A phenylalanine on a loop of the target, a bacterial transcriptional regulator of the XRE family, is the landmark of this binding site. Side chains from three helices of a 78-residue minibinder gather around its ring.

Target sequence: MAAHPRTYSRATREALVLMGGKIRLARKQRKMSEADLAARIGIARSTLQLIEKGSPKAEIGLVFEAAHLVGIPLFVAEPSTLAAQIARIEDQLALLPHSIRRPRTEVKDDF

Starting binder sequence: SEAAERLARYMMESIERLRRRHGIQGDPPARIERSFAAQLAQSDPEKLREALRVVEAAEGDDDAMQAALAKMFQILNT

Folding the sequences together gives this model.
Amino acid sequence: MAAHPRTYSRATREALVLMGGKIRLARKQRKMSEADLAARIGIARSTLQLIEKGSPKAEIGLVFEAAHLVGIPLFVAEPSTLAAQIARIEDQLALLPHSIRRPRTEVKDDF
Amino acid sequence: SEAAERLARYMMESIERLRRRHGIQGDPPARIERSFAAQLAQSDPEKLREALRVVEAAEGDDDAMQAALAKMFQILNT
Repeated sequence: MAAHPRTYSRATREALVLMGGKIRLARKQRKMSEADLAARIGIARSTLQLIEKGSPKAEIGLVFEAAHLVGIPLFVAEPSTLAAQIARIEDQLALLPHSIRRPRTEVKDDF
Repeated sequence: SEAAERLARYMMESIERLRRRHGIQGDPPARIERSFAAQLAQSDPEKLREALRVVEAAEGDDDAMQAALAKMFQILNT
């Protein structure tokens, strides 16, 4: 049996990758960890990682909610190709820390 | 536009279904739907009509709706 999933077209996959990158960029700009945003949505951190990578396995409603929570527009048609837009996002991400660690503001219980 | 408002409703229904599936309390705020509609209204009207046709054809089938909303997203970002 064909194990290959019924995948989206390349254009649709690129659109999802672009949005995932925008979500990741905005999250980092807001100083939110992956765990912070995942908790706001009510999902596992690993599920958020799929969204930010543009995985077709992520539910589209999660993409919509994540974008709303980090305050980015969902629908922006630009003259440049999706690939060029993705490259620009990746360049911007390269200027930020790979991971965001929020200072623990809650009281830390030392044992 | 009517197409933008209808598409925003479909997007909200997808989020509502997700929240129910994961046991997340409460409905999303109504202003989110208005924000989606406002954003969609800035899109090319022909692309909006195309997206609406794709999404409406998937009504009643959750897996098809997932794919249709992803296709709408691609249409409106290109």

That residue is target Phe75. Nearby, binder helix 1 lies along target Glu59 to Glu65, helix 2 reaches target His68 and Leu74, and helix 4 runs across target Ile60, Phe64 and the helix bearing Ala11 to Met19. Each mutant is compared with the template, the best design up to that point. All structures and binding effects described here are computed, and none has been checked by experiment.

## Mutant 1: Asn77→Ser

Asn77→Ser, at the end of binder helix 4, leaves predicted affinity essentially unchanged. Asparagine hydrogen-bonds to the backbone of target Leu74 and Val76, whereas the shorter serine only grazes that loop. These bonds appear to add little net stability, perhaps because water can satisfy the same groups. The starting design remains the template.

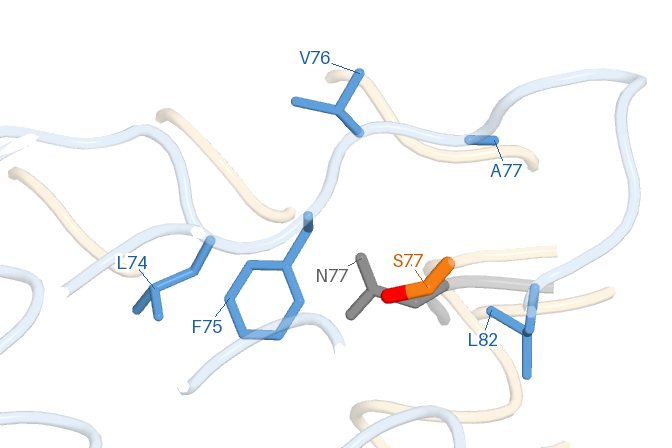
Asn77→Ser, with the old side chain in gray, the new one in orange, and target Leu74, Phe75, Val76, Ala77 and Leu82 in blue. Only one of the repeated predictions is pictured each time, with dashes for its possible hydrogen bonds; the text follows the consensus of the predictions, so the two can differ.

## Mutant 2: Gln74→Ile

With Gln74→Ile in helix 4, predicted affinity increases. Glutamine lies against target Ala11, Thr12 and Ala15; isoleucine keeps the alanines and exchanges Thr12 for Leu82. This largely nonpolar patch probably suits a hydrocarbon better than an amide, although neighboring contacts also shift, including a new backbone hydrogen bond between binder Asn77 and target Glu78. Ile74 is carried into the template.

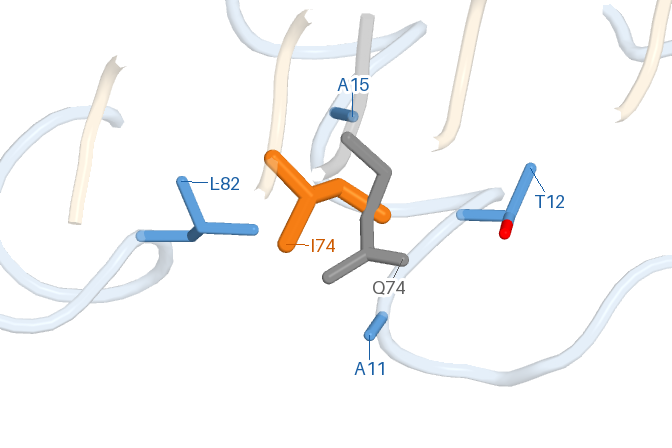
Gln74→Ile beside target Ala11, Thr12, Ala15 and Leu82.

## Mutant 3: Gln39→Leu

Gln39→Leu in helix 2 makes a much poorer predicted binder. The glutamine amide hydrogen-bonds to the backbone of target Leu74. Leucine cannot do so and only brushes target Ile72, Pro73 and Phe75, so it seems to give up a polar anchor for almost nothing. The template keeps Gln39.

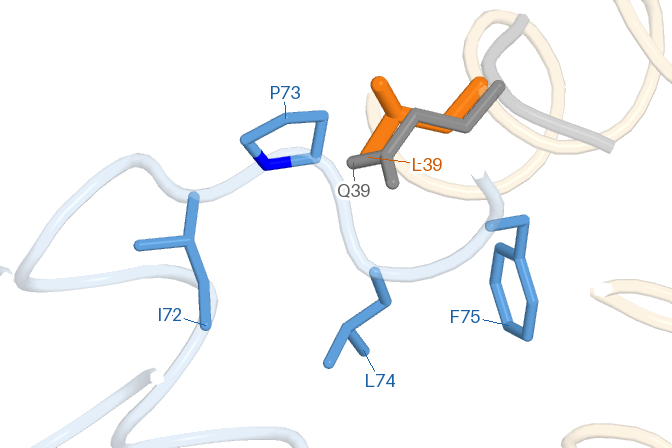
Gln39→Leu at the target loop from Ile72 to Phe75.

## Mutant 4: Gln66→Phe + Phe73→Met

Predicted affinity decreases sharply with Gln66→Phe + Phe73→Met, both in helix 4. In the template, Gln66 hydrogen-bonds to the backbone of target Ile60, and Phe73 sits among target Ala15, Leu18, Met19 and Leu74. The mutant cannot be placed reliably on the target, so its contacts are unknown and neither substitution can be singled out. Both are dropped.

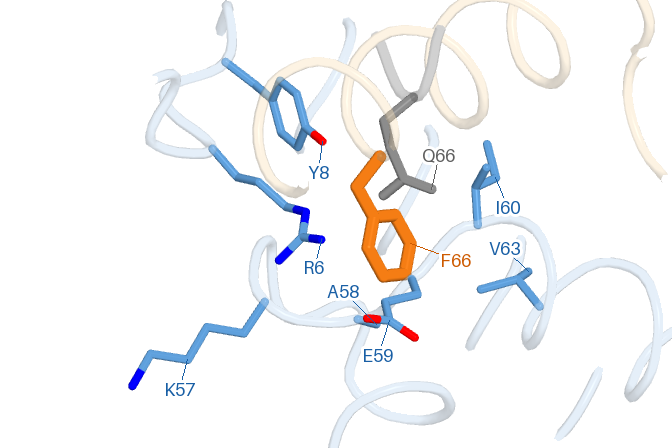
Gln66→Phe, overlaid on the template's pose, near target Arg6, Tyr8, Glu59 and Ile60.

## Mutant 5: Ile15→Val + Gln66→Phe

Ile15→Val + Gln66→Phe gives a far poorer predicted binder, and the template stands. Binder Ile15, in helix 1, normally touches target Gly61, Phe64 and Glu65, but this mutant has no dependable bound arrangement to compare. Sharing Phe66 with the previous mutant casts suspicion on a bulky ring replacing a hydrogen-bonding amide, though that change is not tested alone.

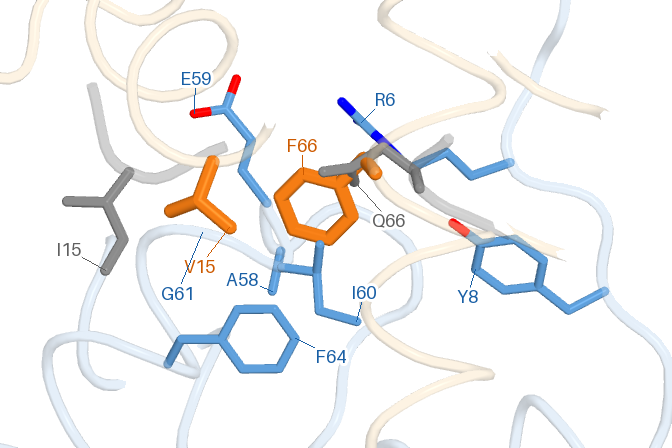
Ile15→Val + Gln66→Phe, overlaid on the template's pose, with target Tyr8, Glu59, Ile60, Gly61 and Phe64.

## Mutant 6: Ile32→Val

Ile32→Val in helix 2 has little effect on predicted affinity. Both side chains rest against target His68, suggesting that isoleucine's extra carbon is dispensable. A new hydrogen bond from binder Ser14 to the backbone of target Gly61 brings no evident advantage, and the template retains Ile32.

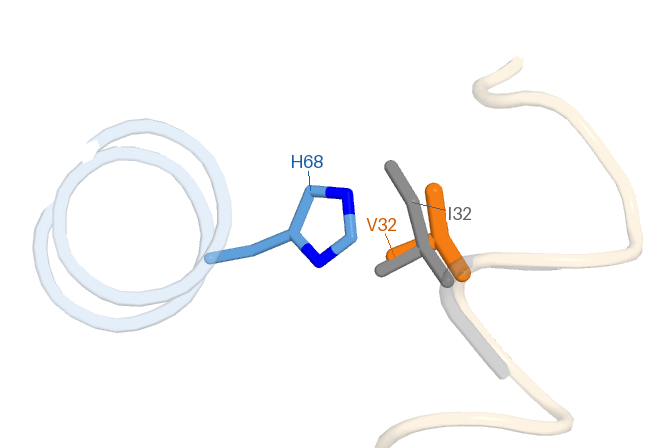
Ile32→Val next to target His68.

## Mutant 7: Ile74→Arg

Ile74→Arg causes a large decrease in predicted affinity. Like the original glutamine, arginine contacts target Ala11, Thr12 and Ala15 and misses Leu82. Its charge finds no salt bridge on this patch, which is probably costly. Elsewhere, binder Phe36 shifts from target Phe64 and His68 to Leu74. The template keeps Ile74.

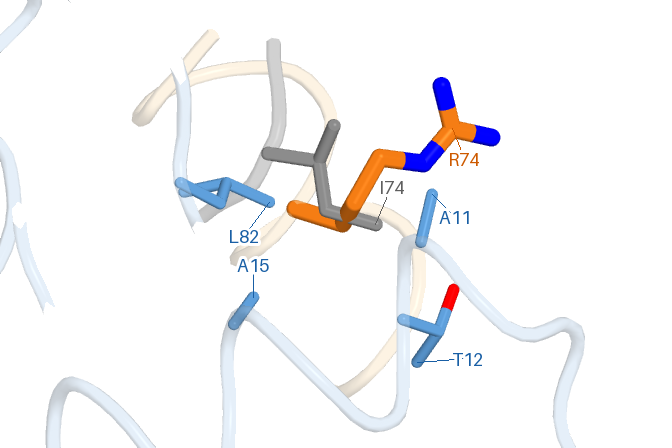
Ile74→Arg with target Ala11, Thr12, Ala15 and Leu82.

## Mutant 8: Phe73→Val

The Phe73→Val mutant is a poorer predicted binder. The ring on helix 4 spans target Ala15, Leu18, Met19 and Leu74, linking a helix to the landmark loop. Valine reaches only target Met19 and Phe64 and likely leaves this hydrophobic hollow underfilled. Binder Phe73 stays.

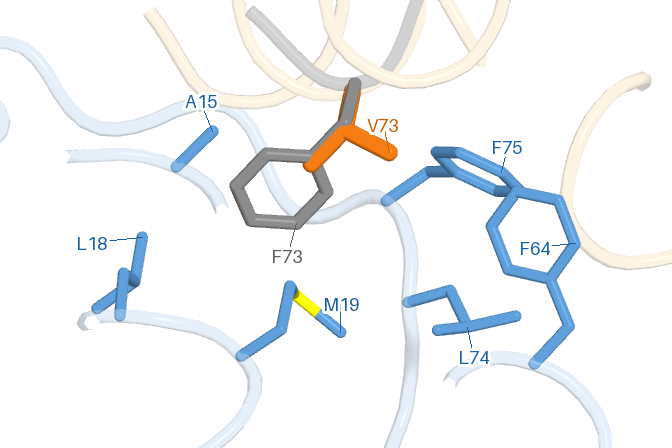
Phe73→Val among target Ala15, Leu18, Met19, Phe64, Leu74 and Phe75.

## Mutant 9: Gln39→Val

Predicted affinity decreases with Gln39→Val. Valine makes nonpolar contact with target Pro73 and Phe75 but forfeits the hydrogen bond to the Leu74 backbone. That packing may explain why the penalty is milder than with leucine, yet it apparently cannot replace the bond. The template is unchanged.

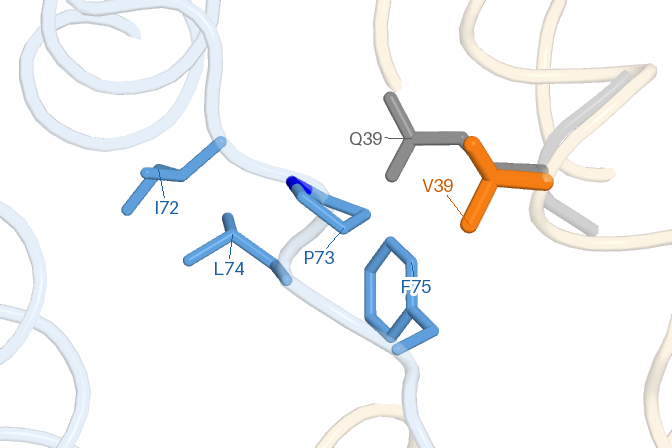
Gln39→Val beside target Ile72, Pro73, Leu74 and Phe75.

## Mutant 10: Leu40→Val + Ser43→Ile

Leu40→Val + Ser43→Ile, in helix 2 and the loop after it, yields a poorer predicted binder. Valine still touches target Phe75, and isoleucine now meets the ring that serine hardly reached. The contacts do not readily explain the result, although binder Phe36 loses target His68 and valine generally favors helices less than leucine does. Neither substitution is kept.

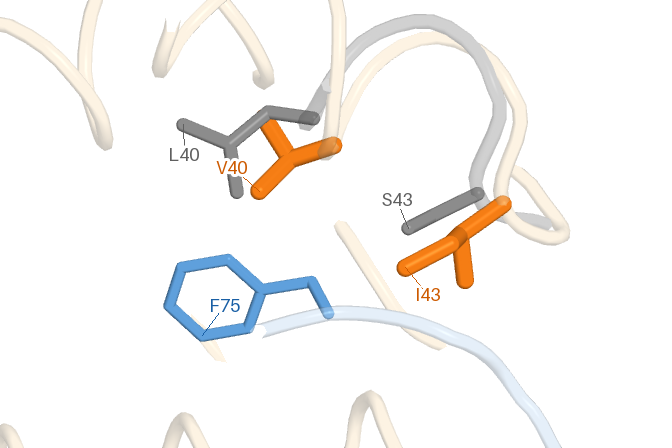
Leu40→Val + Ser43→Ile around target Phe75.

## Mutant 11: Arg19→Gly + Ala70→Glu

With Arg19→Gly + Ala70→Glu, predicted affinity decreases steeply. Glycine removes the salt bridge from helix 1 to target Glu65 and may loosen that helix. In helix 4, alanine only skims target Thr12, Ala15 and Ile60, while glutamate brings a charge against the nonpolar Ile60. Either change could be responsible, and both are left behind.

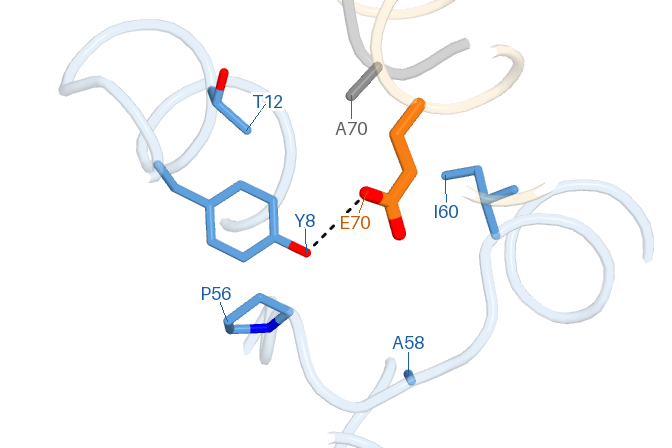
Ala70→Glu near target Tyr8, Thr12, Pro56, Ala58 and Ile60.

## Mutant 12: Ala67→Leu + Ala70→Ile

With Ala67→Leu + Ala70→Ile, predicted affinity increases greatly. These helix 4 alanines make little or no contact with the target. Leu67 now leans on target Tyr8, and Ile70 settles among target Tyr8, Thr12, Leu16 and Ile60. The larger hydrophobic side chains plausibly fill space that alanine leaves empty, though their separate contributions are unknown. Both join Ile74 in the new template.

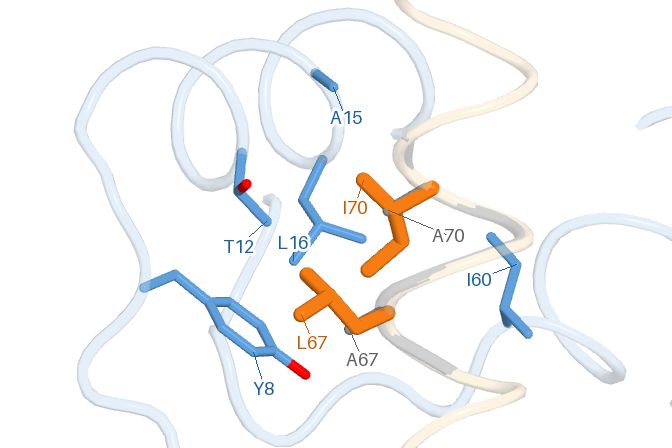
Ala67→Leu + Ala70→Ile with target Tyr8, Thr12, Ala15, Leu16 and Ile60.

## Mutant 13: Gln39→Tyr

Gln39→Tyr is a poorer predicted binder than the updated template. Tyrosine lies against target Ile72 and Pro73, but its hydroxyl does not reproduce the bond to the Leu74 backbone. Some distant contacts also lapse, including that of binder Ile70 with target Ile60. Leucine, valine and tyrosine all lose the same bond, which suggests that glutamine's reach and polarity matter here. Gln39 is retained.

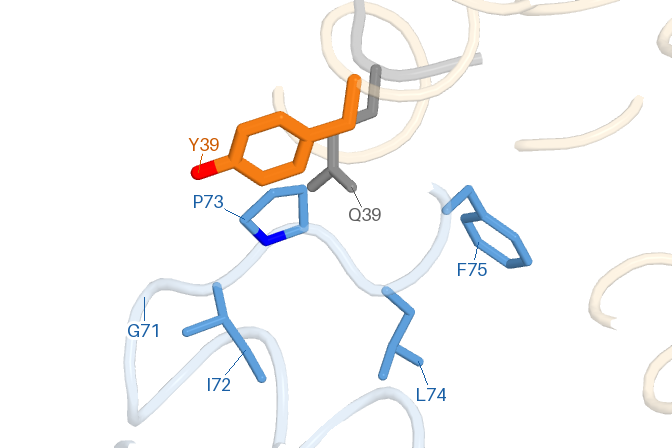
Gln39→Tyr along target Gly71 to Phe75.

## Mutant 14: Phe73→His + Ile74→Lys

A large decrease in predicted affinity follows Phe73→His + Ile74→Lys. Both positions lose target Ala15 but keep their other neighbors, and histidine even adds a hydrogen bond to the backbone of target Leu74. The likely cost is stripping water from polar and charged groups on a hydrophobic surface, though it cannot be divided between the two. The template stays as it is.

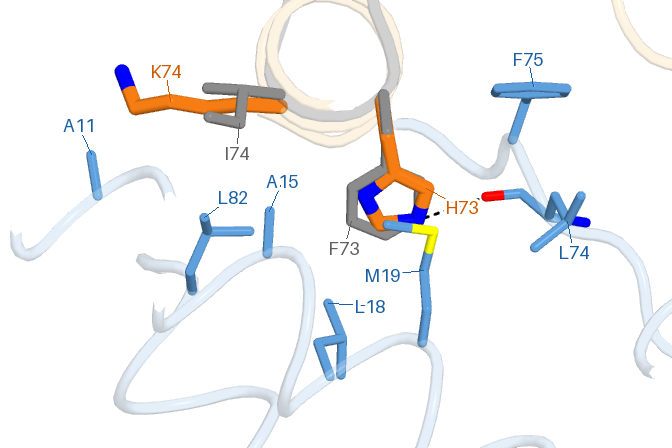
Phe73→His + Ile74→Lys among target Ala11, Ala15, Leu18, Met19, Leu74, Phe75 and Leu82.

## Mutant 15: Arg19→Pro + Asn77→Met

Predicted affinity holds about steady with Arg19→Pro + Asn77→Met, which is not adopted. Proline, usually disruptive in a helix, removes the salt bridge to target Glu65, but binder Arg21 switches from target Glu59 to Glu65. Methionine trades hydrogen bonds to target Leu74 and Val76 for packing against Phe75 and Val76. Neither original side chain appears essential, although opposing effects could be canceling.

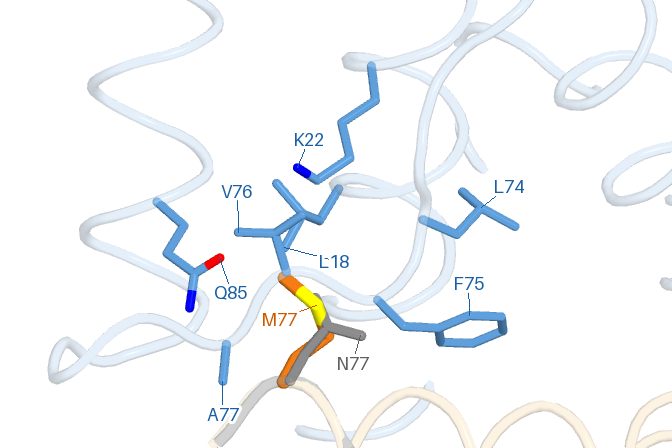
Asn77→Met near target Leu18, Lys22, Leu74, Phe75 and Val76.

## Mutant 16: Leu40→Tyr

Leu40→Tyr in helix 2 produces a much poorer predicted binder. Leucine sits against target Phe75, whereas the tyrosine mutant gives no trustworthy model of the complex. A larger, rigid ring may not fit where binder Met11, Met72 and Leu76 already crowd the same target residue. The template keeps Leu40.

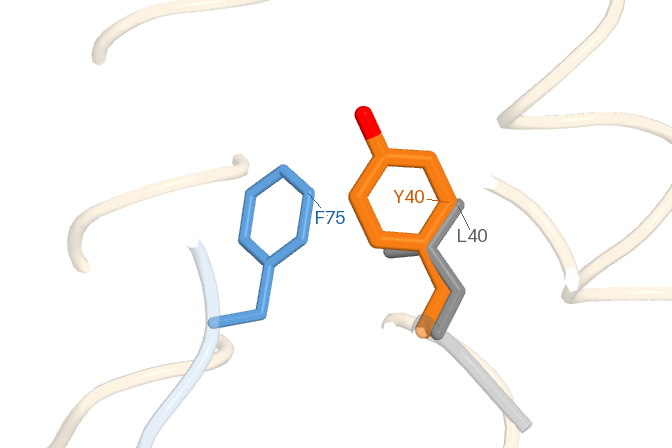
Leu40→Tyr, overlaid on the template's pose, beside target Phe75.

## Mutant 17: Phe36→Val + Leu76→Met

Phe36→Val + Leu76→Met decreases predicted affinity. In helix 2, valine contacts target Phe75 in place of Phe64, while in helix 4 methionine preserves leucine's contact with Phe75. Losing the aromatic pairing with target Phe64 is a plausible cause, but the methionine may contribute, and binder Asn77 also loses its bond to target Val76. Neither change is carried forward.

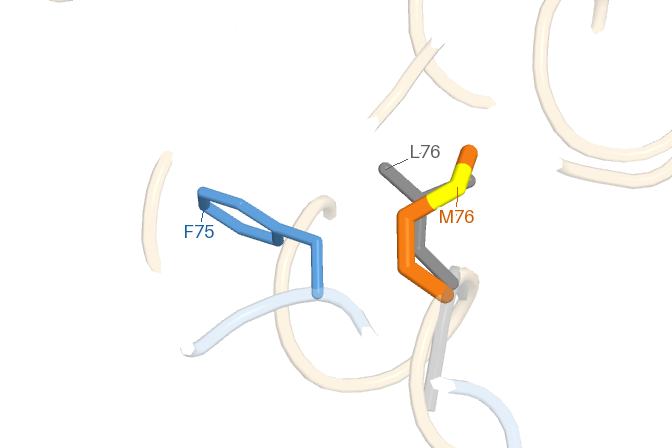
Leu76→Met next to target Phe75.

## Mutant 18: Leu69→Tyr + Asn77→Leu

Leu69→Tyr + Asn77→Leu, both in helix 4, is a far poorer predicted binder and is set aside. Tyrosine keeps leucine's contacts with target Ile60 and Phe64, while Leu77 gives up the hydrogen bonds to the target loop and touches Met19 and Phe75. Binder Ile70 loses target Ile60, and binder Gln66 its bond to target Tyr8. Since position 77 tolerates serine, crowding by tyrosine is a reasonable suspicion, but leucine is not cleared.

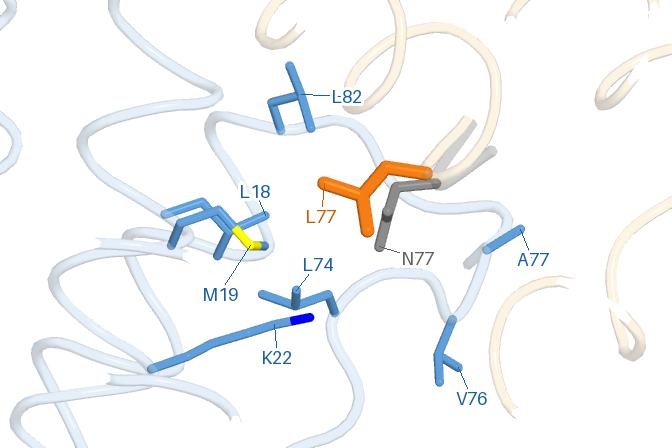
Asn77→Leu with target Leu18, Met19, Lys22, Leu74 and Val76.

## What the target asks of a binder

The best design is mutant 12, carrying Ala67→Leu + Ala70→Ile + Gln74→Ile. It is a far better predicted binder than the starting design, and its interface is modeled with confidence.

Final binder sequence: SEAAERLARYMMESIERLRRRHGIQGDPPARIERSFAAQLAQSDPEKLREALRVVEAAEGDDDAMQLALIKMFIILNT

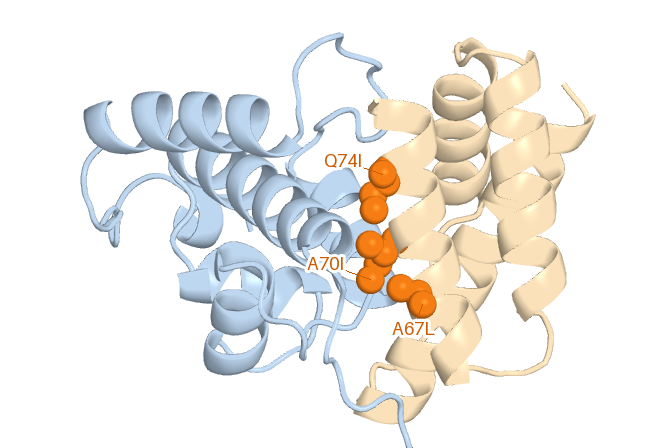
The final complex, with the target in pale blue, the binder in pale orange, and binder Leu67, Ile70 and Ile74 as orange spheres.

The predictions favor a well-filled hydrophobic face on binder helix 4. Leu67 and Ile70 together cover the area around target Tyr8, the ring of Phe73 occupies the hollow by target Leu18 and Met19, and Ile74 meets target Ala11, Ala15 and Leu82. They also favor keeping binder Leu40 against target Phe75 and, on evidence from paired substitutions only, binder Phe36 and Leu69 against target Phe64.

Among polar contacts, the clearest preference is for binder Gln39, whose amide reaches the backbone of target Leu74. Binder Gln66 may play a similar part at target Ile60. Binder positions 32 and 77 look more forgiving, and the salt bridge from Arg19 can be lost in at least one setting.

The models argue against arginine at binder position 74, a small side chain at 73, polar residues at both together, and tyrosine at 40. Aromatic rings at 66 or 69 and glutamate at 70 are also suspect, though none is tested alone. Added hydrophobic bulk is favored where it reaches uncovered nonpolar surface without crowding its neighbors or displacing a useful hydrogen bond.